# A nanobody against PTS lactose/cellobiose transporter subunit IIA

Target, from Latilactobacillus curvatus: MENMEEISFNIITYSGQAKANVMAAIDASRKFTGDKAEIEALVTEARNHLKTAQESHFKVLSQYAKDQVNIIDPLYMHAEDQMMSAETFLDFANELIETNIALYELRGRLK

Starting nanobody, numbered sequentially like the target: EVQLVESGGGLVQAGGSLRLSCVASGIDISGRIFAWYRQPPGNERDWVATIGSSGTDYADSVKGRFTVSRDNAKNTLYLQMNSLEPEDTATYYCWDGDTQIWGQGTLVTVSS

Co-folded model of the target and the binder:
Amino acid sequence: MENMEEISFNIITYSGQAKANVMAAIDASRKFTGDKAEIEALVTEARNHLKTAQESHFKVLSQYAKDQVNIIDPLYMHAEDQMMSAETFLDFANELIETNIALYELRGRLK
Amino acid sequence: EVQLVESGGGLVQAGGSLRLSCVASGIDISGRIFAWYRQPPGNERDWVATIGSSGTDYADSVKGRFTVSRDNAKNTLYLQMNSLEPEDTATYYCWDGDTQIWGQGTLVTVSS
Repeated sequence: MENMEEISFNIITYSGQAKANVMAAIDASRKFTGDKAEIEALVTEARNHLKTAQESHFKVLSQYAKDQVNIIDPLYMHAEDQMMSAETFLDFANELIETNIALYELRGRLK
Repeated sequence: EVQLVESGGGLVQAGGSLRLSCVASGIDISGRIFAWYRQPPGNERDWVATIGSSGTDYADSVKGRFTVSRDNAKNTLYLQMNSLEPEDTATYYCWDGDTQIWGQGTLVTVSS
């Protein structure tokens, strides 16, 4: 079995990087002036970081299933929580970003 | 409460096919990691396959014959078993990776 501490740390790190990119994308959407490029780049990078975390997560659980052992490791469980948090945050952020863009467009029509 | 319920087992002749179902309740299966196991009569439980959001993995003994899949709308996992052999005779269980709970199992008997 691979080093559980190292794998858990990697999942936490990539999940954290994804969340940071999501927060930046939300902030950029609040300041939206008509060009989506920055927002799209940040969301794409968040999704890429999250994919890396998800791949590590799958490898660990599949190996544990294969070996028929339960994972009893608080750091790994924390890593799973951080990954799930990032997944949910990205989904919600996409909706919030669309709302912010729609508000910008509505404001332009009220002028 | 989380529950997993397997169904679809039965008697089938060698060379035949069966599709097993695992219906989940109390959890949303989307993106979660699940596995199928089997326990042949009088033997230890063996891993069969794992499914997650980023892929699938199979035991060498079933690779190419079995396919694991999910239907998120029905909250159901499937194990499609083709080209069945008498050695595939076992009680088949599904397993949720997050809660580490088991279903009650469904019996598959493959006759020659």

All structures and effects described here are computed, and none rests on a binding measurement.

## Round 1

What does T50S/D57L/Q100T do to the starting nanobody?

The predicted effect is negative. The edits shorten one CDR2 side chain, remove a charge from another and put a branched residue in CDR3. Neither version settles into a reliable position on the target, so contacts cannot explain the difference. The starting design remains the current lead.

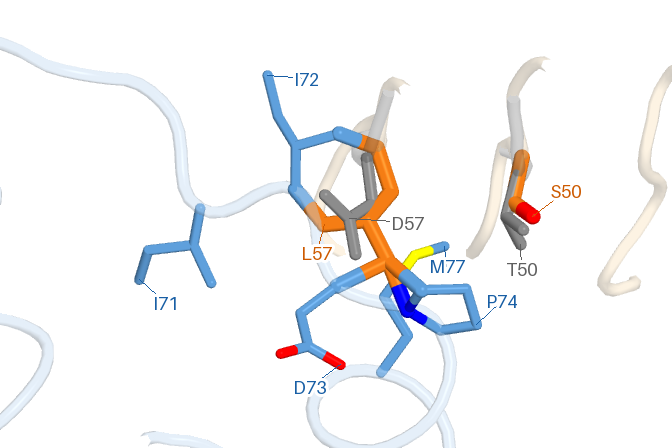
D57L and T50S near target I71, I72, D73, P74 and M77, with the old binder laid onto the new pose, old side chains gray, new ones orange and target residues blue. Each close-up shows one of several predicted models, with close polar atoms joined by dashes; a bond that most other predictions lack is treated as absent in the text.

## Round 2

How does the starting design respond to A35W/G55S/W95Y?

The modelled interface deteriorates. CDR1 gains a large ring, CDR2 loses a flexible glycine and CDR3 takes a smaller aromatic. Placement stays uncertain, leaving no contact to blame, and the edits are dropped.

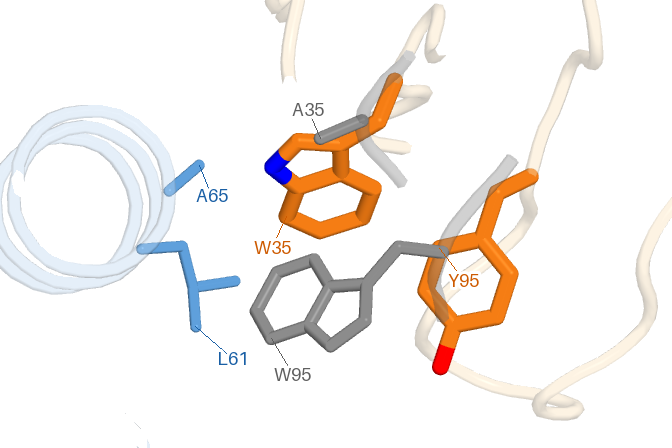
A35W and W95Y beside target L61 and A65.

## Round 3

Is T50V/D98W expected to help or hurt?

It is expected to hurt. Valine replaces a CDR2 hydroxyl with a methyl group, and tryptophan replaces a CDR3 acid. The added hydrophobic surface yields no dependable docking arrangement, so the current lead stands.

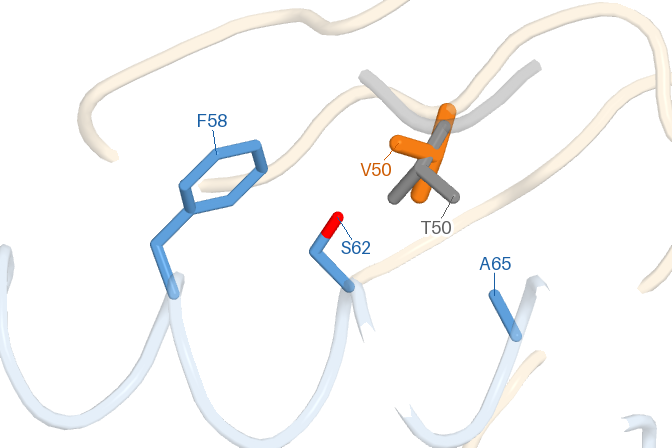
T50V with target F58, S62 and A65.

## Round 4

What follows from T50F/G97L/Q100I?

A predicted loss follows. All three new side chains are hydrophobic, one in CDR2 and two in CDR3, yet the model still cannot place the binder with confidence. Greasy residues alone are apparently insufficient, and none is kept.

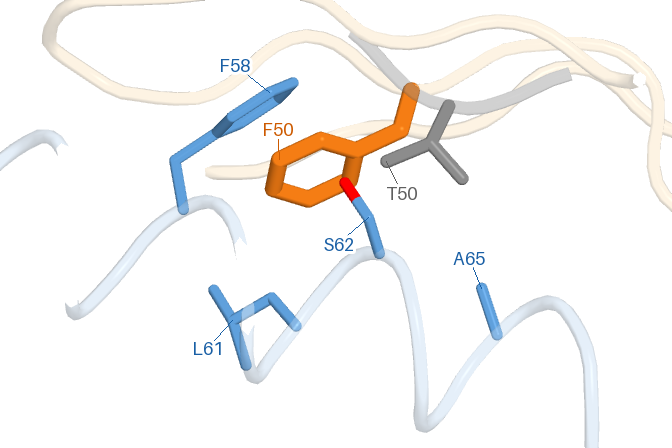
T50F with target F58, L61, S62 and A65.

## Round 5

How does S53T/D98Y/Q100Y compare with the starting design?

The modelled interface improves, and this variant becomes the current lead. A credible pose now emerges. In the binder's CDR3, Y98 lies against target E80 and M84, while Y100 rests on target N70 and I71 and hydrogen-bonds to the I71 backbone. Binder T53 only grazes target Q54.

Tyrosine offers both a broad ring and a polar tip, which plausibly suits these mixed polar and hydrophobic patches. The tyrosines make the more substantial contacts, but no edit is tested alone.

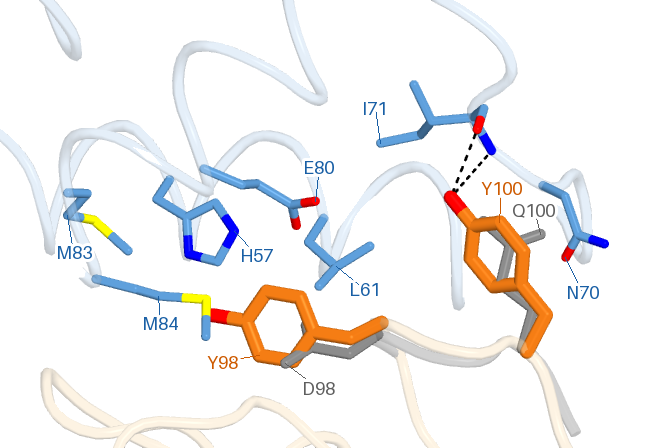
D98Y and Q100Y among target H57, L61, N70, I71, E80, M83 and M84.

## Round 6

What happens when the current lead takes T53V/D57S/Y98L?

The predicted loss is large, and the pose is no longer trustworthy. In the current lead, binder D57 forms a salt bridge with target K66, and binder Y98 covers target E80 and M84. Serine lacks the charge and leucine lacks the ring, so either could matter. T53V alters only a marginal contact. All three are discarded.

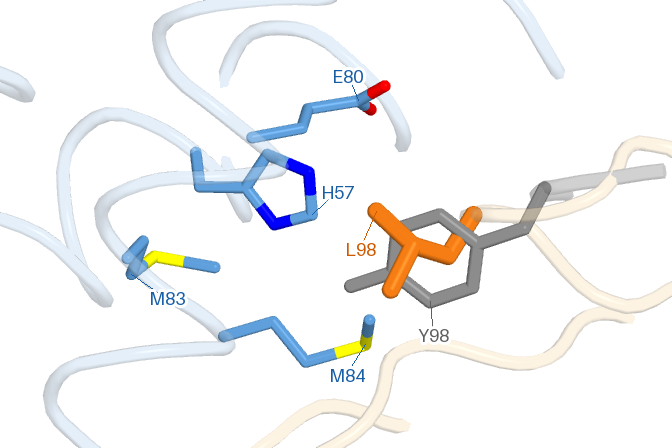
Y98L near target H57, E80, M83 and M84.

## Round 7

Which way does G31K/W95T/Y100N move the prediction?

The effect is negative, and the current lead is unchanged. In CDR1, K31 forms a salt bridge with target D91, where glycine merely brushed target E87. Binder Y98 also gains a hydrogen bond to target E80.

However, binder T95 loses the contact that tryptophan made with target A65. Binder N100 keeps only a faint touch on target N70, without the hydrogen bond to I71. The new polar contacts seem not to repay the loss of two aromatic side chains.

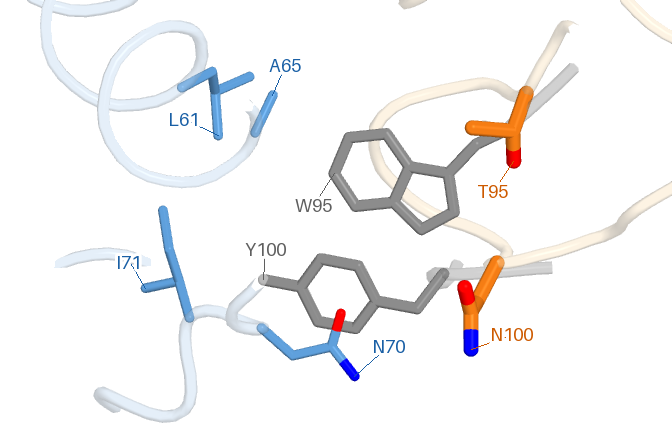
Y100N and W95T with target L61, A65, N70 and I71.

## Round 8

What is the effect of I33F/G52R/G55F?

It is a predicted gain, and all three edits enter the current lead. Both CDR2 glycines only skimmed target F58. Now binder R52 leans on that ring and forms a salt bridge with target E87, while binder F55 spreads over target Q54, E55 and F58. In CDR1, F33 meets target L61 and A65, where isoleucine met H57, F58 and L61.

The pose shifts. Binder D57 comes against target S62, binder W95 leaves target A65, and binder Y98 leaves target E80 and M84. Enclosing the target's F58 with larger side chains probably outweighs those losses, though the credit belongs to the set.

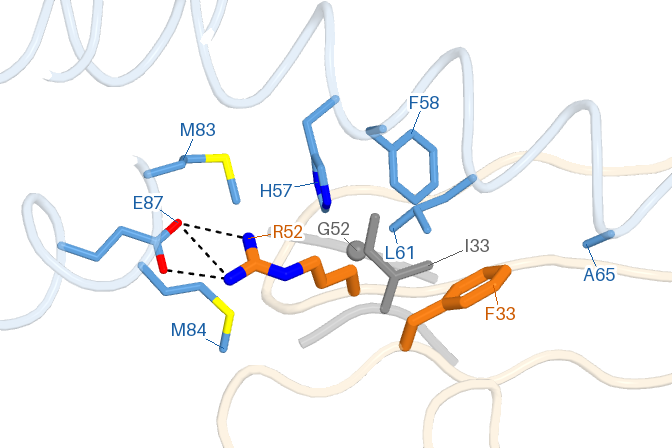
I33F and G52R among target H57, F58, L61, A65, M83, M84 and E87.

## Round 9

How does the design fare with T50Y/I51L/F55L?

The modelled interface deteriorates sharply, and no reliable pose remains. In the current lead, binder T50 sits against target F58 and S62, where a tyrosine may be too bulky. F55L also removes a ring from the target's F58 patch, while I51L reshapes a residue with little contact. Their shares cannot be separated, and none is retained.

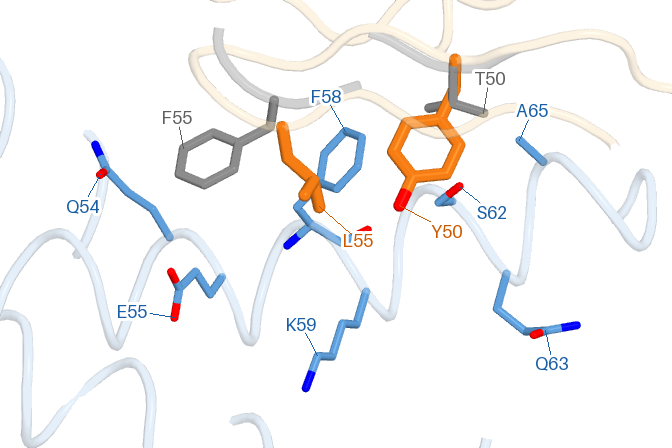
F55L and T50Y, laid onto the earlier design's pose, with target Q54, E55, F58, K59, S62, Q63 and A65.

## Round 10

What does the prediction make of D57G/Y100N?

The pair is expected to hurt badly and is set aside. Binder D57 lies against target F58 and S62 and hydrogen-bonds to S62, whereas glycine retains only a trace of the F58 contact. Binder N100 trades tyrosine's packing against target N70 for hydrogen bonds to target Y64 and N70.

The binder also moves. Its framework Y37 switches its hydrogen bond from the backbone of target A65 to that of L61, and both Y37 and framework R45 lose target Q68. New hydrogen bonds may count for little when existing anchors are displaced.

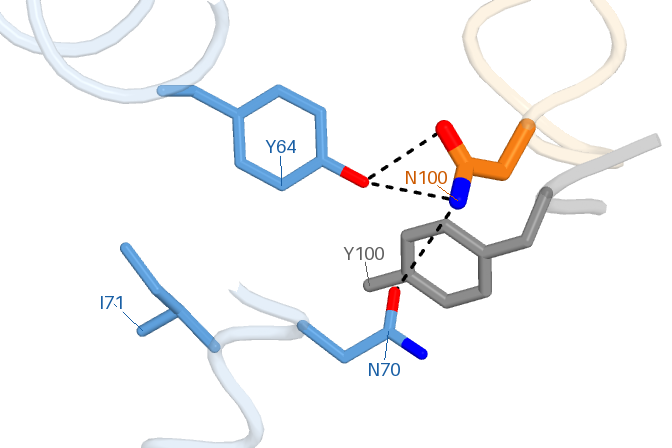
Y100N beside target Y64, N70 and I71.

## Round 11

Where does F55V/D57N/Y100M leave the design?

The predicted effect is strongly negative, so the current lead stays. The binder gives up the rings that meet target F58 and N70, along with the charge on its hydrogen-bond partner for target S62. Asparagine resembles aspartate in shape, but with these companions it does not preserve a credible pose. No single cause can be identified.

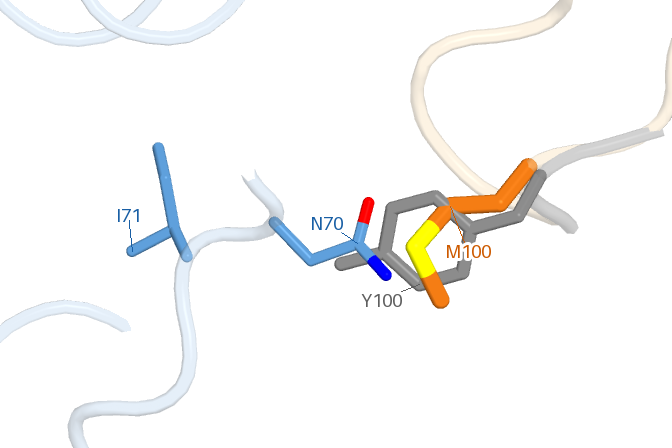
Y100M, laid onto the earlier design's pose, near target N70 and I71.

## Round 12

What comes of G31T/T50I?

A large predicted loss results, and the binder's placement becomes uncertain. Binder G31 has no lasting target contact, though replacing it could constrain CDR1. Isoleucine enlarges the binder side chain facing target F58 and S62 and removes its hydroxyl. A small polar residue may fit there best, although T50 is never changed alone. Neither edit is kept.

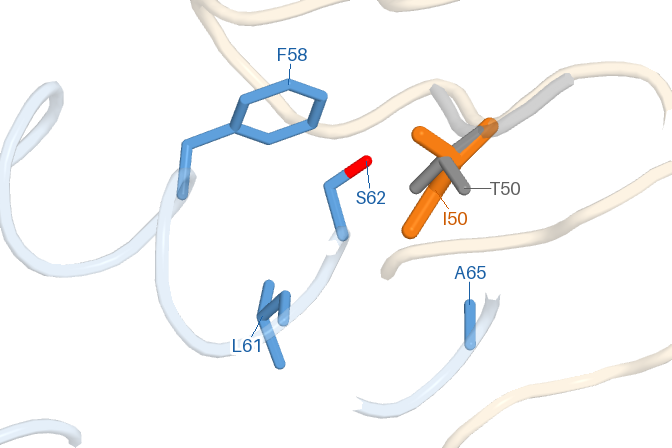
T50I, laid onto the earlier design's pose, with target F58, L61, S62 and A65.

## Round 13

How does F33D/R52Q/T56E affect the interface?

The modelled interface deteriorates greatly, and the edits are rejected. Binder D33 still meets target L61 but loses A65 and brings a negative charge close to target E80. Binder Q52 keeps target F58, reaches Q54 and hydrogen-bonds to H57, but forfeits the salt bridge with E87. Binder E56, like threonine, hardly contacts target F58.

Elsewhere, binder F55 gains target K51, binder W95 gains target L61, and binder D57 exchanges packing against target S62 for a salt bridge with K66. Even so, making the binder more negative near the target's E80 and E87 appears costly.

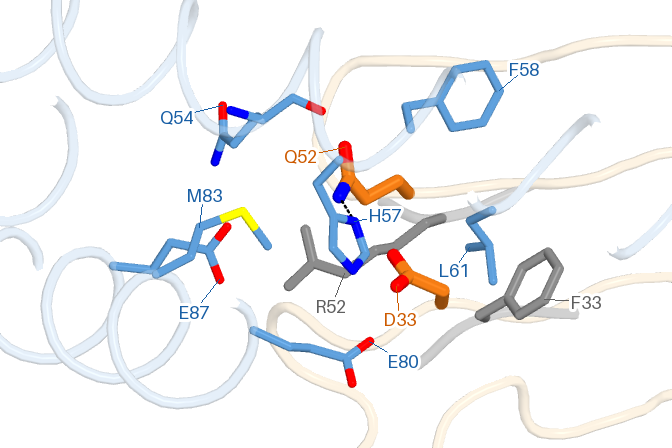
R52Q and F33D among target Q54, H57, F58, L61, E80, M83 and E87.

## Round 14

What should be expected from D57F/Y100V?

The predicted loss is severe, with no dependable pose, and the current lead holds. Phenylalanine at binder position 57 adds bulk and cannot make aspartate's hydrogen bond to target S62. Valine at binder position 100 has much less reach toward target N70 than tyrosine. Either change could undermine the arrangement.

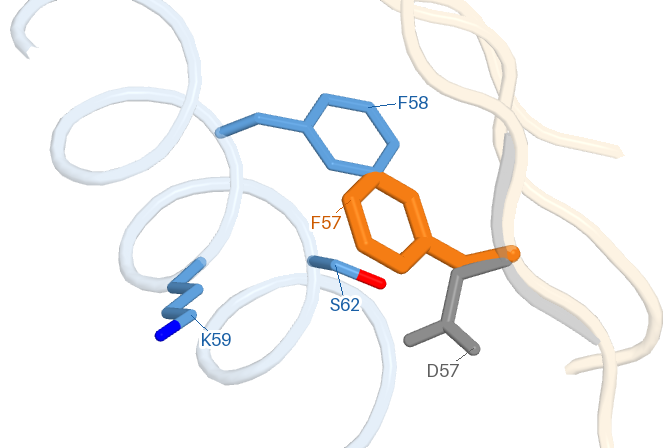
D57F, laid onto the earlier design's pose, beside target F58, K59 and S62.

## Round 15

What is the outcome of F33M/I51L/T56I?

These edits are expected to hurt considerably and are not carried forward. The model cannot place the variant reliably. Binder I51 and T56 only graze target F58, so the most direct change is the swap of the ring against target L61 and A65 for a flexible methionine. Effects on the shape of CDR2 are also possible.

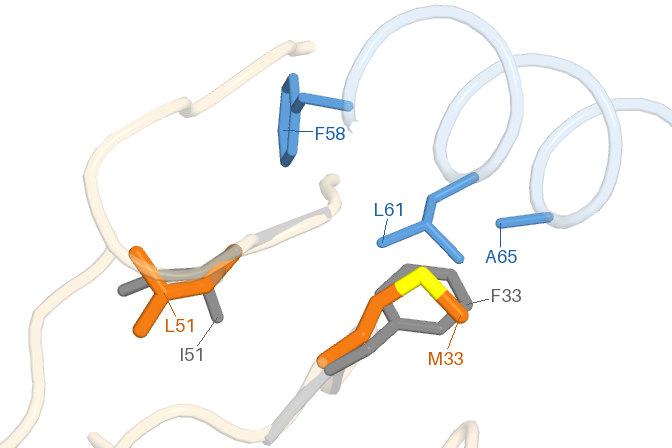
F33M and I51L, laid onto the earlier design's pose, with target F58, L61 and A65.

## Round 16

How does T53Q/S54D compare with the current lead?

The predicted effect is positive, and both edits are adopted. Neither original CDR2 residue has a steady contact. The longer Q53 just reaches target Q54 and E87, while binder D54 stays clear of the target. Such light contacts do not explain the gain well. The pair might favor a useful loop shape, but that is conjecture.

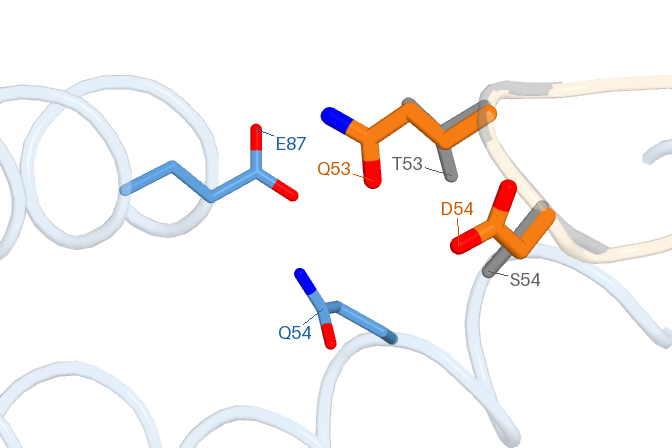
T53Q and S54D near target Q54 and E87.

## Round 17

What does R52G/Q53L/F55M do?

It brings a large predicted loss and is discarded. Binder G52 loses the salt bridge with target E87 and most of the contact with F58. Binder L53 still brushes target Q54 but no longer E87, and binder M55 keeps target E55 and F58 but loses Q54.

Binder F33 picks up target F58 and S62, while binder D57 stops packing against S62. As in round 13, removing the arginine accompanies a steep decline, which suggests that its reach and charge matter.

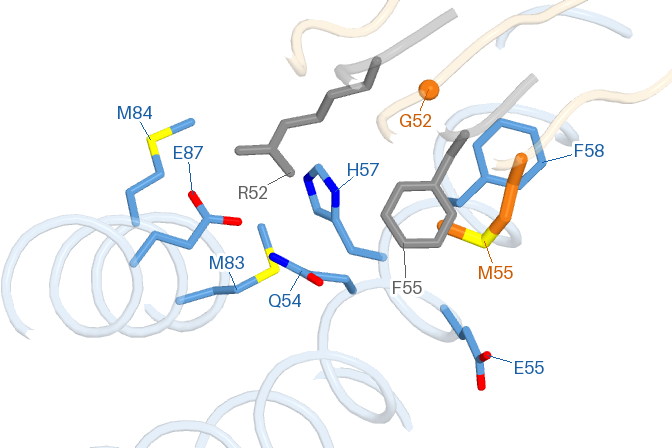
F55M and R52G among target Q54, E55, H57, F58, M83, M84 and E87.

## Round 18

How does the current lead respond to F33L/F55L?

The modelled interface deteriorates, so both phenylalanines stay. Binder L55 keeps the same target partners, Q54, E55 and F58. Binder L33 holds target L61 but exchanges A65 for F58. Binder W95 regains target A65, and binder D57 loses its packing against target S62.

Leucine preserves hydrophobic contact, but flat rings may fill these sites better. Because L55 permits a pose here, it alone is unlikely to explain the lost pose in round 9.

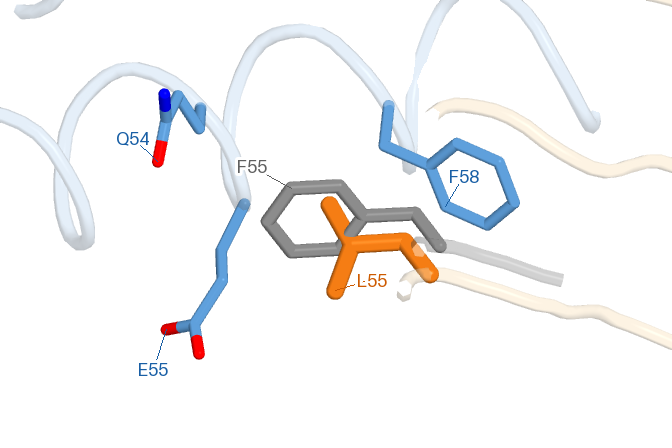
F55L against target Q54, E55 and F58.

## What this target wants from a binder

The best design comes from round 16 and carries I33F/G52R/S53Q/S54D/G55F/D98Y/Q100Y. It is a large predicted gain over the start, although confidence in its interface is only moderate.

Final nanobody: EVQLVESGGGLVQAGGSLRLSCVASGIDISGRFFAWYRQPPGNERDWVATIRQDFTDYADSVKGRFTVSRDNAKNTLYLQMNSLEPEDTATYYCWDGYTYIWGQGTLVTVSS

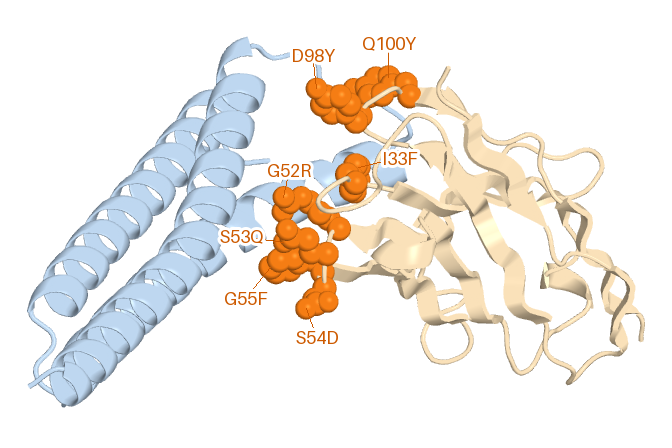
The whole final complex, with the target pale blue, the binder pale orange and side chains that differ from the start as orange spheres.

The predictions favor a binder that surrounds F58 on the target's helical face. Binder F55 supplies an aromatic ring, and R52 supplies a long, positive side chain that also reaches target E87. Small polar residues suit binder positions 50 and 57, where threonine and aspartate meet target F58 and S62 and the aspartate hydrogen-bonds to S62.

Further along, the models favor phenylalanine at binder position 33 against target L61 and A65. Tyrosine at binder position 100 meets the target loop at N70 and hydrogen-bonds to the I71 backbone. The binder's framework contributes too: Y37 hydrogen-bonds to the target's A65 backbone and rests against Q68, the backbone of R45 hydrogen-bonds to target Q68, and W47 covers target A65 and K66.

The predictions argue against an acid near target E80, extra bulk at binder position 50, replacing binder R52 or D57, and trading the rings at binder positions 33, 55 and 100 for nonaromatic side chains. Since every round combines edits, each of these preferences is an inference from groups of changes.